User: The target is the sulfur oxidation protein SoxY from Methylocystaceae, and the binder is a nanobody.
Target sequence: MTAVSRRSALGIGAGALALVTVKPAAAQFVRKDGAATLEAIRAFTGGKEAAPGKIVMDIPPLVENGNSAPLKLDVPGLGDGVFVRRIGVFNEKNPLPETVTLHLGPRTAPRVQTRIRLADSQTITAIAELSDGTFHSATADVIVTLAACVEG
Starting nanobody, the first baseline: QVQLQESGGGLVQPGGSLRLSCAASGRIFSKYNMGWFRQAPGKGREFVASIRVRLDRTDYTDSVKGRFTISRDNAKNTMYLQMNNLKPEDTATYYCARAKQDGVSFYAGSYDHWGQGTQVTVSS
No laboratory measurements stand behind this discussion: the structures and the binding effects are all computational predictions. The first step puts arginine in place of Tyr107. Is the nanobody a worse binder after that substitution than the baseline is?

Advisor: Yes, it is predicted to bind worse, so Tyr107 stays. Counting straight along the chain, this residue sits in CDR3, the nanobody's third binding loop, where its ring rests against the target's Glu49 and Ala50. The arginine has no reliably predicted position there. Arginine could in principle pair with Glu49, but that possibility apparently doesn't make up for losing the tyrosine's packing.

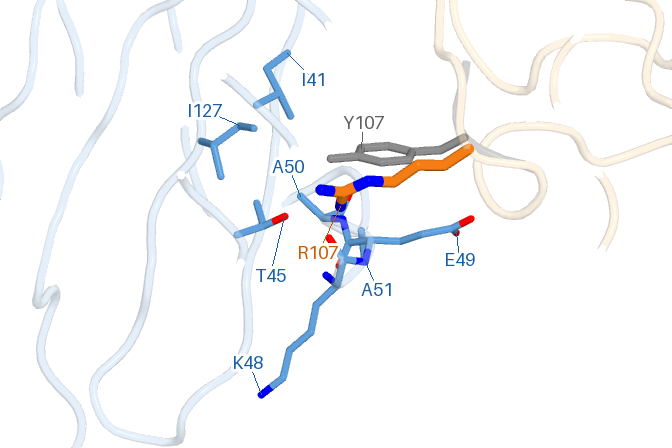
Arginine (orange) in place of the binder's Tyr107 (gray), laid onto the earlier pose, with target residues including Ile41, Glu49 and Ala50 in blue. In every panel, a dashed line is a polar contact in that particular model; the text follows the consensus of the predictions, so the two can differ.

User: The next step puts asparagine in place of Asp102, also in CDR3. Assuming that variant were built, would it beat the baseline at binding the target?

Advisor: Probably not; the prediction is that it would fall short, and Asp102 is kept. The aspartate only grazes the target's Pro52, Ser137 and Thr139, and the asparagine can't be placed with confidence. The two side chains are almost the same size, and the main difference is the lost negative charge. With contacts this light, the models don't show why the change should matter.

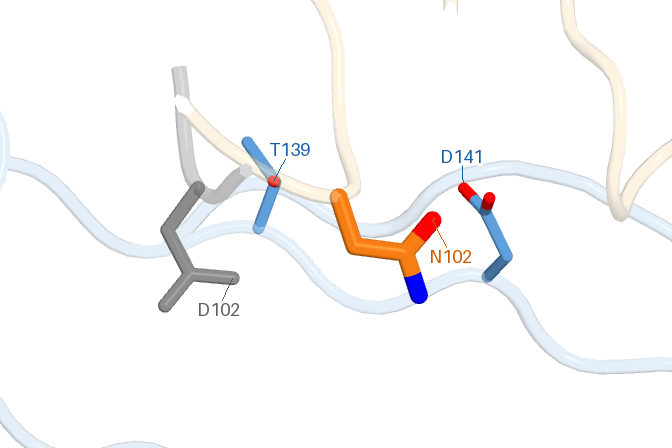
Asparagine in place of the binder's Asp102, laid onto the earlier pose, with the target's Thr139 and Asp141.

User: Now arginine in place of Phe106, again in CDR3. Does it weaken binding?

Advisor: Yes, the model expects weaker binding, and the baseline doesn't change. Phe106 lies against Leu38 and Ile41, two greasy residues on a target helix. No trustworthy position emerges for the arginine. The likely reason is polarity: a charged side chain is a poor partner for an oily surface like this one.

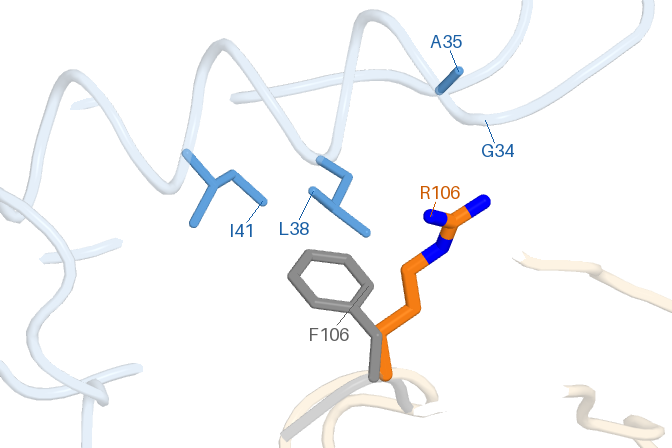
Arginine in place of the binder's Phe106, laid onto the earlier pose, with the target's Gly34, Ala35, Leu38 and Ile41.

User: The following step makes two substitutions at once: tyrosine in place of Ala108 and threonine in place of Gly109. Is this pair a worse binder than the baseline?

Advisor: No, it is predicted to bind about the same, and it isn't carried forward. In the baseline, both residues use their backbones to hydrogen-bond with the target's Glu49. Tyr108 gives up that bond and only brushes Glu49, while Thr109 still hydrogen-bonds to it. Keeping one of the two links may be why the prediction hardly moves.

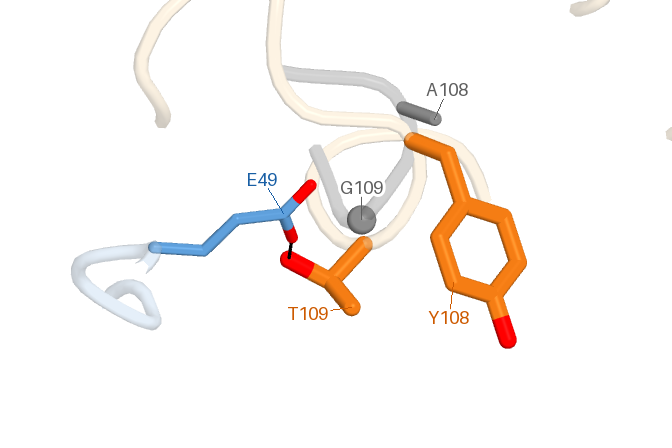
Tyrosine in place of Ala108 and threonine in place of Gly109 in the binder, with the target's Glu49.

User: Another pair: isoleucine in place of Val104 and lysine in place of Ser105. If it were built, would it beat the baseline?

Advisor: Most likely, yes, going by the prediction, so Ile104 and Lys105 both enter the baseline. Val104 has only light contact with the target's Thr125, Ser137 and Thr139. Ile104 packs firmly against Ile41, Thr125, Ile127 and Ser137. Ser105 has no lasting contact, whereas Lys105 forms a salt bridge with Glu92.

There are losses too: Phe106 no longer packs on Ile41, and Ala108 drops its bond to Glu49. A larger greasy side chain and a new charge pairing both look helpful, but this step can't say how much each contributes.

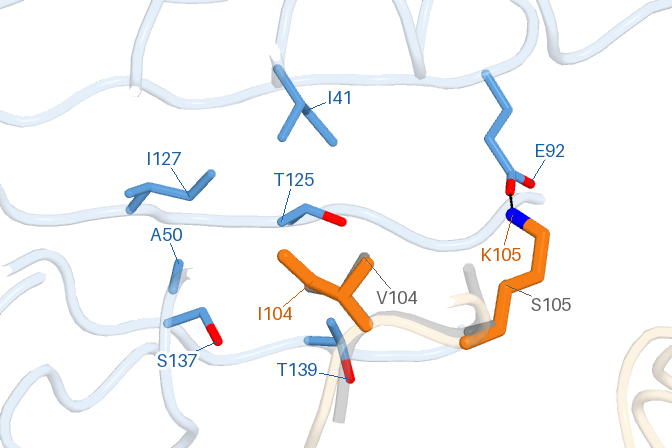
Isoleucine in place of Val104 and lysine in place of Ser105 in the binder, with target residues including Ile41, Glu92, Thr125, Ile127 and Ser137.

User: Next is glutamate in place of the new Ile104. Does that weaken binding?

Advisor: Yes, predicted binding gets worse, and Ile104 stays. Glu104 does gain a backbone hydrogen bond to Ser137, but the isoleucine's packing on Ile41, Thr125, Ile127 and Ser137 is gone. In addition, Arg54 in CDR2, the second binding loop, loses a hydrogen bond to the backbone of the target's Pro61. A charged side chain probably fits badly in a spot lined partly by isoleucines.

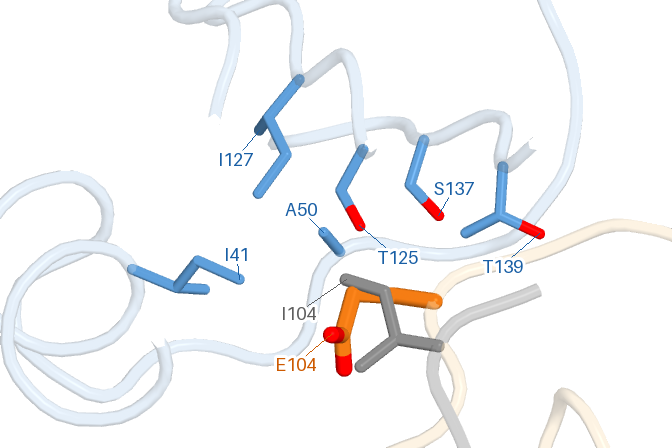
Glutamate in place of the binder's Ile104, with target residues including Ile41, Thr125, Ile127 and Ser137.

User: What about isoleucine in place of Arg54 itself? Is the nanobody a worse binder with it than the baseline is?

Advisor: Yes, and by a wide margin in the prediction, so Arg54 is retained. Its side chain hydrogen-bonds to the backbone of the target's Pro61 and Asp141. The isoleucine has no dependable position, and its side chain can't form hydrogen bonds at all. Losing those links is a plausible cause of the large drop.

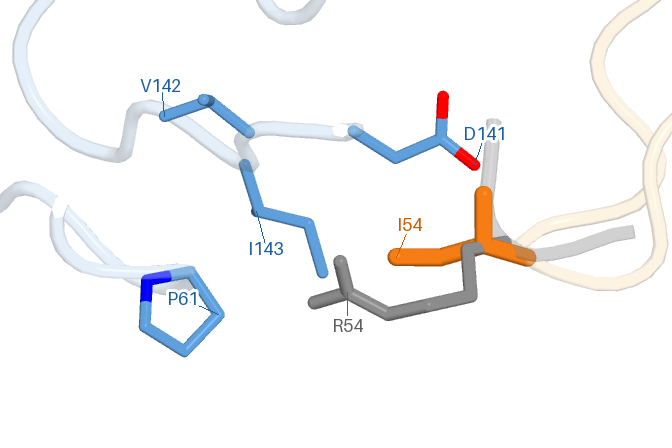
Isoleucine in place of the binder's Arg54, with the target's Pro61, Asp141, Val142 and Ile143.

User: The next step puts arginine in place of Lys100, in CDR3. Would that variant, if built, beat the baseline?

Advisor: Most likely, yes, according to the prediction, and Arg100 joins the baseline. Lys100 only skims the target's Pro52, while Arg100 packs against it. The neighboring Gln101 also gains a backbone hydrogen bond to Thr139. Both side chains are positively charged, so the gain may come from arginine's larger, flatter end group rather than from charge.

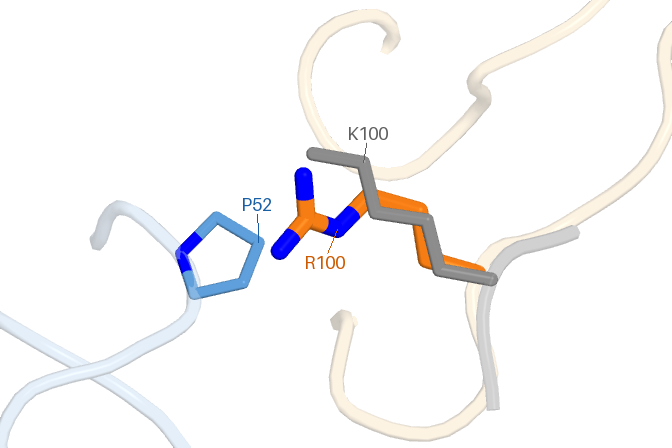
Arginine in place of the binder's Lys100, with the target's Pro52.

User: Back to position 102, this time with glycine in place of Asp102. Does it weaken binding?

Advisor: No, the prediction is that it strengthens it, so Gly102 is carried forward. Asp102 now packs on Pro52; Gly102 gives that up and makes a backbone hydrogen bond to Ser137. Yet the model also loses hydrogen bonds from Asn33 to Asp141 and from the backbones of Gln101 and Gly103 to Thr139. On contacts alone the trade looks unfavorable, so they don't explain the improvement.

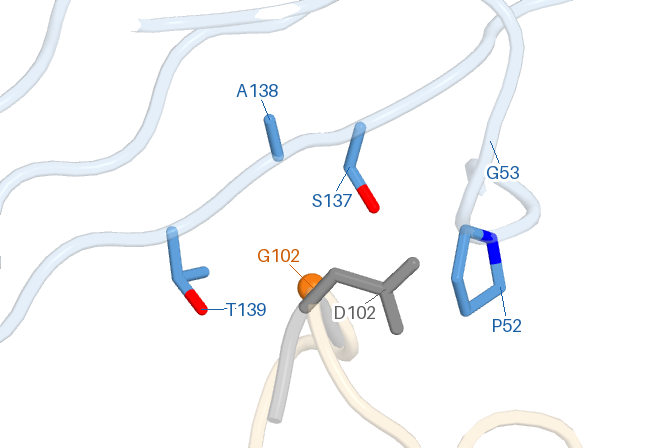
Glycine in place of the binder's Asp102, with the target's Pro52, Gly53, Ser137, Ala138 and Thr139.

User: Now a pair: tyrosine in place of Arg100 and serine in place of Tyr107. Is the result a worse binder than the baseline?

Advisor: Yes, far worse by prediction, and neither substitution is kept. The baseline has Arg100 against Pro52 and Tyr107 against Glu49 and Ala50. Neither replacement settles into a confident position. Serine is much too small to cover what a tyrosine covers, which may account for part of the loss, but the two changes can't be separated here.

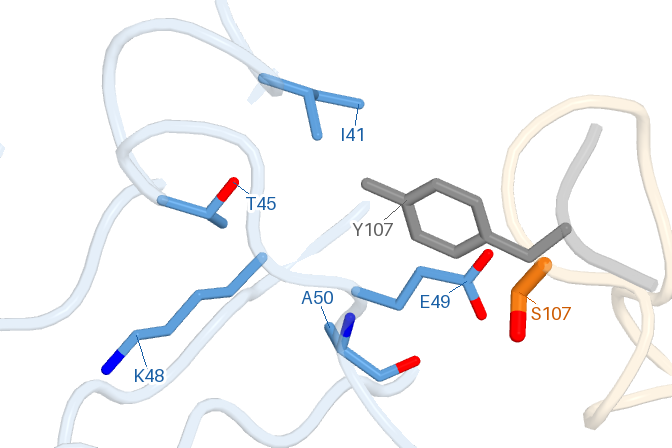
Serine in place of the binder's Tyr107, laid onto the earlier pose, with the target's Ile41, Thr45, Lys48, Glu49 and Ala50.

User: Then take position 107 alone, with isoleucine in place of Tyr107. Assuming it were built, would it beat the baseline?

Advisor: Probably not; it is predicted to fall far short, and the tyrosine remains. Ile107 still packs on Glu49 but loses Ala50. Gly109 picks up a backbone hydrogen bond to Glu49, which evidently isn't enough to compensate. Isoleucine is greasy but has no aromatic ring and no hydroxyl group, so being greasy doesn't seem to be sufficient at this position.

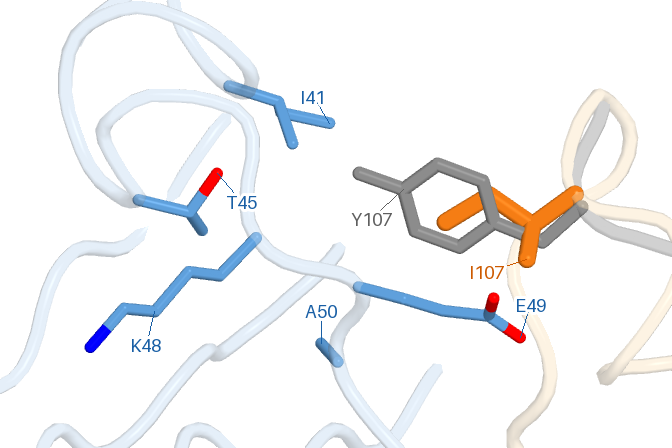
Isoleucine in place of the binder's Tyr107, with the target's Ile41, Thr45, Lys48, Glu49 and Ala50.

User: Next, lysine in place of Arg57, in CDR2, together with isoleucine in place of Arg100. Does this pair weaken binding?

Advisor: No, predicted binding looks unaffected, and the baseline keeps both arginines. Arg57 has a salt bridge with the target's Asp120, and it packs on Ser121 and hydrogen-bonds to that residue's backbone, though it also sits near the like-charged Lys93. Lys57 keeps only that awkward closeness to Lys93. Ile100 still packs on Pro52, which may help hold the prediction level, but the contacts lost at 57 would suggest some cost.

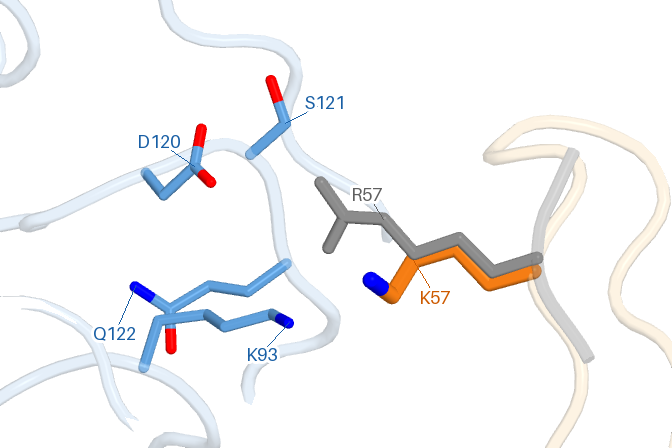
Lysine in place of the binder's Arg57, with the target's Lys93, Asp120, Ser121 and Gln122.

User: Another pair: alanine in place of Gly102 and proline in place of Ile104. Is the nanobody a worse binder with these than the baseline is?

Advisor: Yes, the model ranks it as the worse binder, and neither change is adopted. Gly102 loses its backbone bond to Ser137, and Ala102 just grazes Pro52, Ala138 and Thr139. Pro104 packs on Ser137 and Thr139 but no longer on Thr125 or Ile127. Arg57 also loses its salt bridge with Asp120, and Arg100 its packing on Pro52. Less greasy contact at 104 could be one cause, but the pair leaves that open.

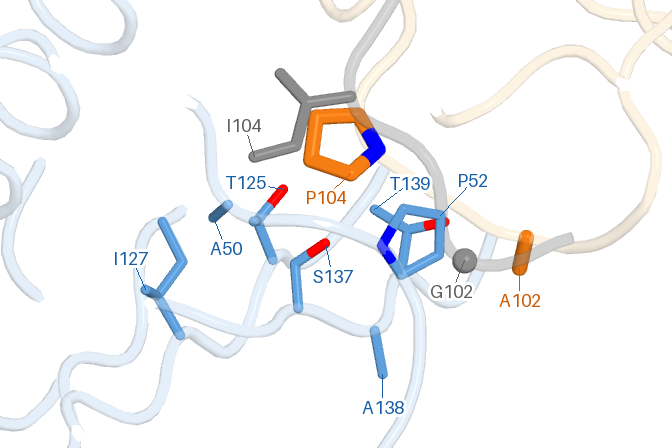
Alanine in place of Gly102 and proline in place of Ile104 in the binder, with target residues including Pro52, Thr125, Ile127, Ser137 and Thr139.

User: Then try proline in place of Ile104 by itself. If built, would it beat the baseline?

Advisor: Probably not; the prediction again has it falling short, and Ile104 stays. As in the pair, contact shifts away from Thr125 and Ile127 toward Thr139. Gly102 loses its bond to Ser137, even though Asn33 gains one to Asp141 and the backbone of Gly103 gains one to Thr139. So proline at 104 is enough to hurt the prediction without any help from alanine, probably because it fills the greasy spot less well.

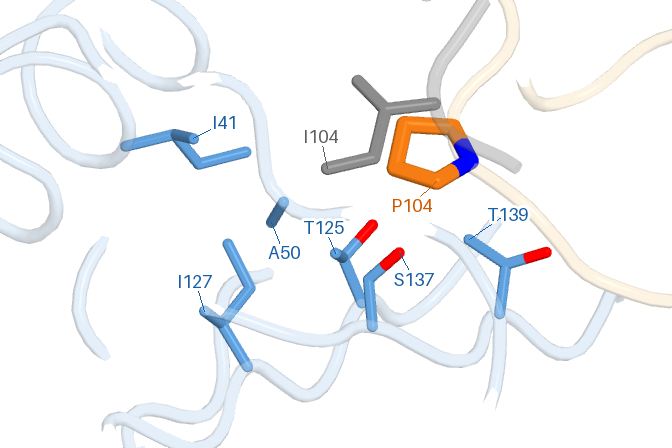
Proline in place of the binder's Ile104, with target residues including Ile41, Thr125, Ile127, Ser137 and Thr139.

User: The next step combines aspartate in place of Arg54 with tryptophan in place of Tyr107. Does it weaken binding?

Advisor: Yes, severely, in the model's estimate, and the baseline is unchanged. Arg54 hydrogen-bonds to the backbone of Pro61 and Asp141 and packs on Pro61, Asp141 and Ile143; Asp54 holds no steady contact. Trp107 packs on Ile41, Gly47 and Glu49 but leaves Ala50. Arg57 gains a salt bridge with Glu92, while Arg52 moves its own from Glu92 to Asp141. Putting a negative charge near Asp141 is a likely problem, but the tryptophan's share can't be judged.

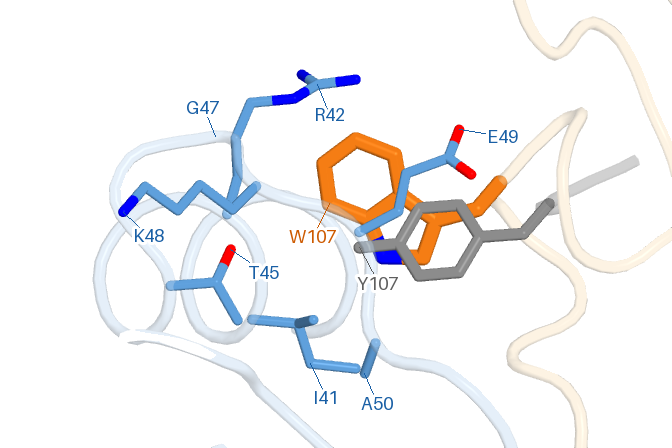
Tryptophan in place of the binder's Tyr107, with target residues including Ile41, Gly47, Glu49 and Ala50.

User: Now methionine in place of Arg100, with arginine in place of Tyr107. Is this a worse binder than the baseline?

Advisor: Yes, it is predicted to be far worse, so both substitutions are dropped. Met100 still packs on Pro52. Arg107, however, has only faint contact with Ile41 and Glu49, and Ile104 loses its packing on Ile127. Arginine at 107 also scores poorly by itself in the first step, which makes it the likelier culprit, though this pair can't prove it.

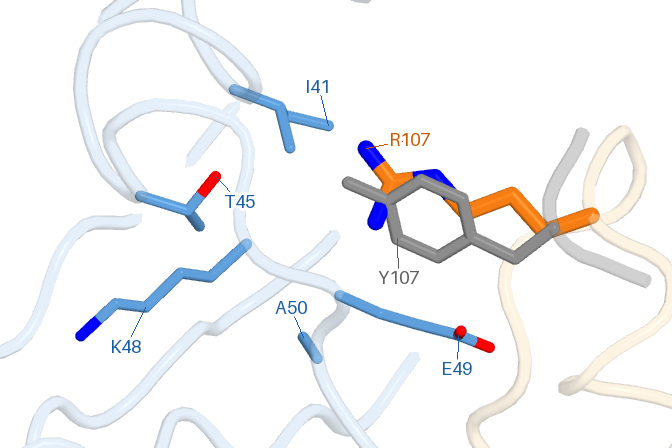
Arginine in place of the binder's Tyr107, with the target's Ile41, Thr45, Lys48, Glu49 and Ala50.

User: Next come leucine in place of Ala99 and glutamate in place of Gln101, both in CDR3. Would this variant, if built, beat the baseline?

Advisor: Most likely, yes, by prediction, and Leu99 and Glu101 become part of the baseline. The contacts don't show why. Position 99 has no steady contact with the target before or after, and position 101 only touches Pro52 lightly in both cases. The one clear shift is elsewhere: Arg52 in CDR2 swaps its salt bridge with Glu92 for one with Asp141.

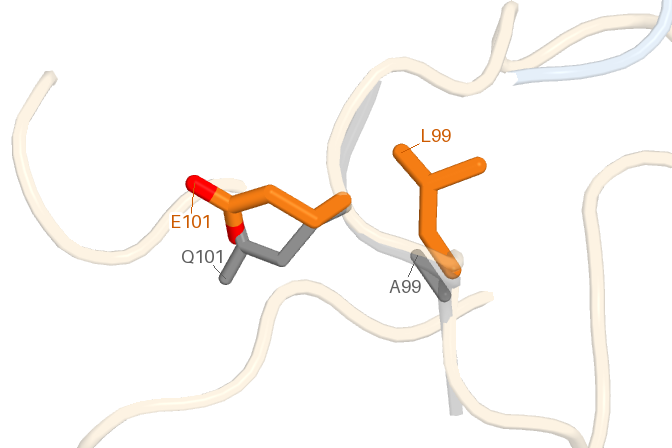
Leucine in place of Ala99 and glutamate in place of Gln101 in the binder, with no target residue close enough to be drawn.

User: And glycine in place of Arg57 with isoleucine in place of Phe106: does that weaken binding?

Advisor: Yes, the prediction is weaker binding, and the baseline stands. Arg57 loses its hydrogen bond to the backbone of Ser121, and Gly57 makes no steady contact. Ile106 still packs on Leu38, as the phenylalanine does. Leu55 stops packing on Ser121, and Arg52 returns to Glu92. Glycine has no side chain to reach the target with, which may matter, but the phenylalanine's loss could contribute as well.

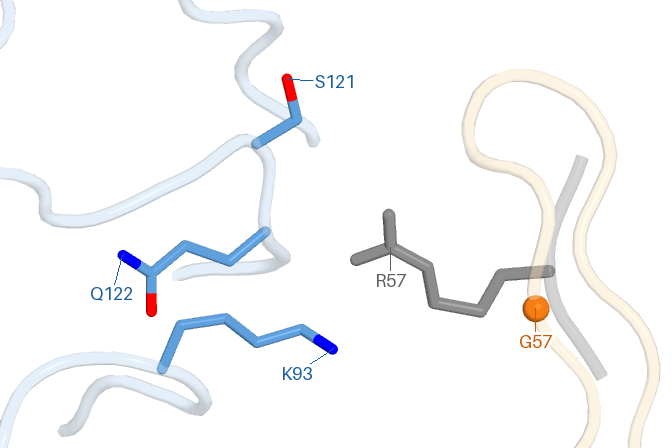
Glycine in place of the binder's Arg57, with the target's Lys93, Ser121 and Gln122.

User: Which design is the overall best, then?

Advisor: It is the baseline as it now stands, with Leu99, Arg100, Glu101, Gly102, Ile104 and Lys105. It is predicted to bind far better than the starting nanobody.
Final sequence: QVQLQESGGGLVQPGGSLRLSCAASGRIFSKYNMGWFRQAPGKGREFVASIRVRLDRTDYTDSVKGRFTISRDNAKNTMYLQMNNLKPEDTATYYCARLREGGIKFYAGSYDHWGQGTQVTVSS

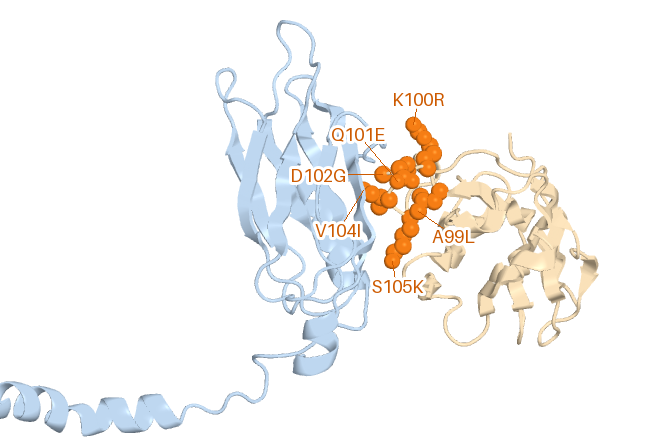
The whole final complex, with the target in pale blue, the binder in pale orange, and the side chains that differ from the start as orange spheres.

User: So what does this target want from a binder?

Advisor: The predictions favor a CDR3 that brings greasy and aromatic side chains to the target, flanked by well-placed positive charges. Position 107 wants tyrosine, against Glu49 and Ala50: arginine and isoleucine each do worse alone, and serine and tryptophan appear only in pairs that do far worse. Position 104 wants a greasy side chain such as isoleucine, facing Thr125, Ile127 and Ser137; glutamate and proline both lose out. Position 106 should stay greasy against Leu38. Arginine is disfavored there, while isoleucine is tested only alongside another change.

In CDR2, position 54 wants arginine, to bond with the backbone of Pro61. Isoleucine there is costly, and aspartate looks no better, though it comes with a second change. Arg52 pairs with Asp141 or Glu92 but is never varied. Lysine at 105 can pair with Glu92, although its benefit isn't separated from that of Ile104. Arg57 is less clear, since lysine seems tolerated in one pair and glycine belongs to a weaker one.

At position 100, arginine is favored over lysine for packing on Pro52, and greasy replacements can keep that contact. Position 102 favors glycine over aspartate, for reasons the contacts leave unclear, and asparagine does worse than aspartate.

The main things to avoid are charged side chains at 104 and 106, and trading away Tyr107 or Arg54. A new contact isn't proof of a gain, either: several weaker variants pick up hydrogen bonds or salt bridges while losing packing that seems to matter more.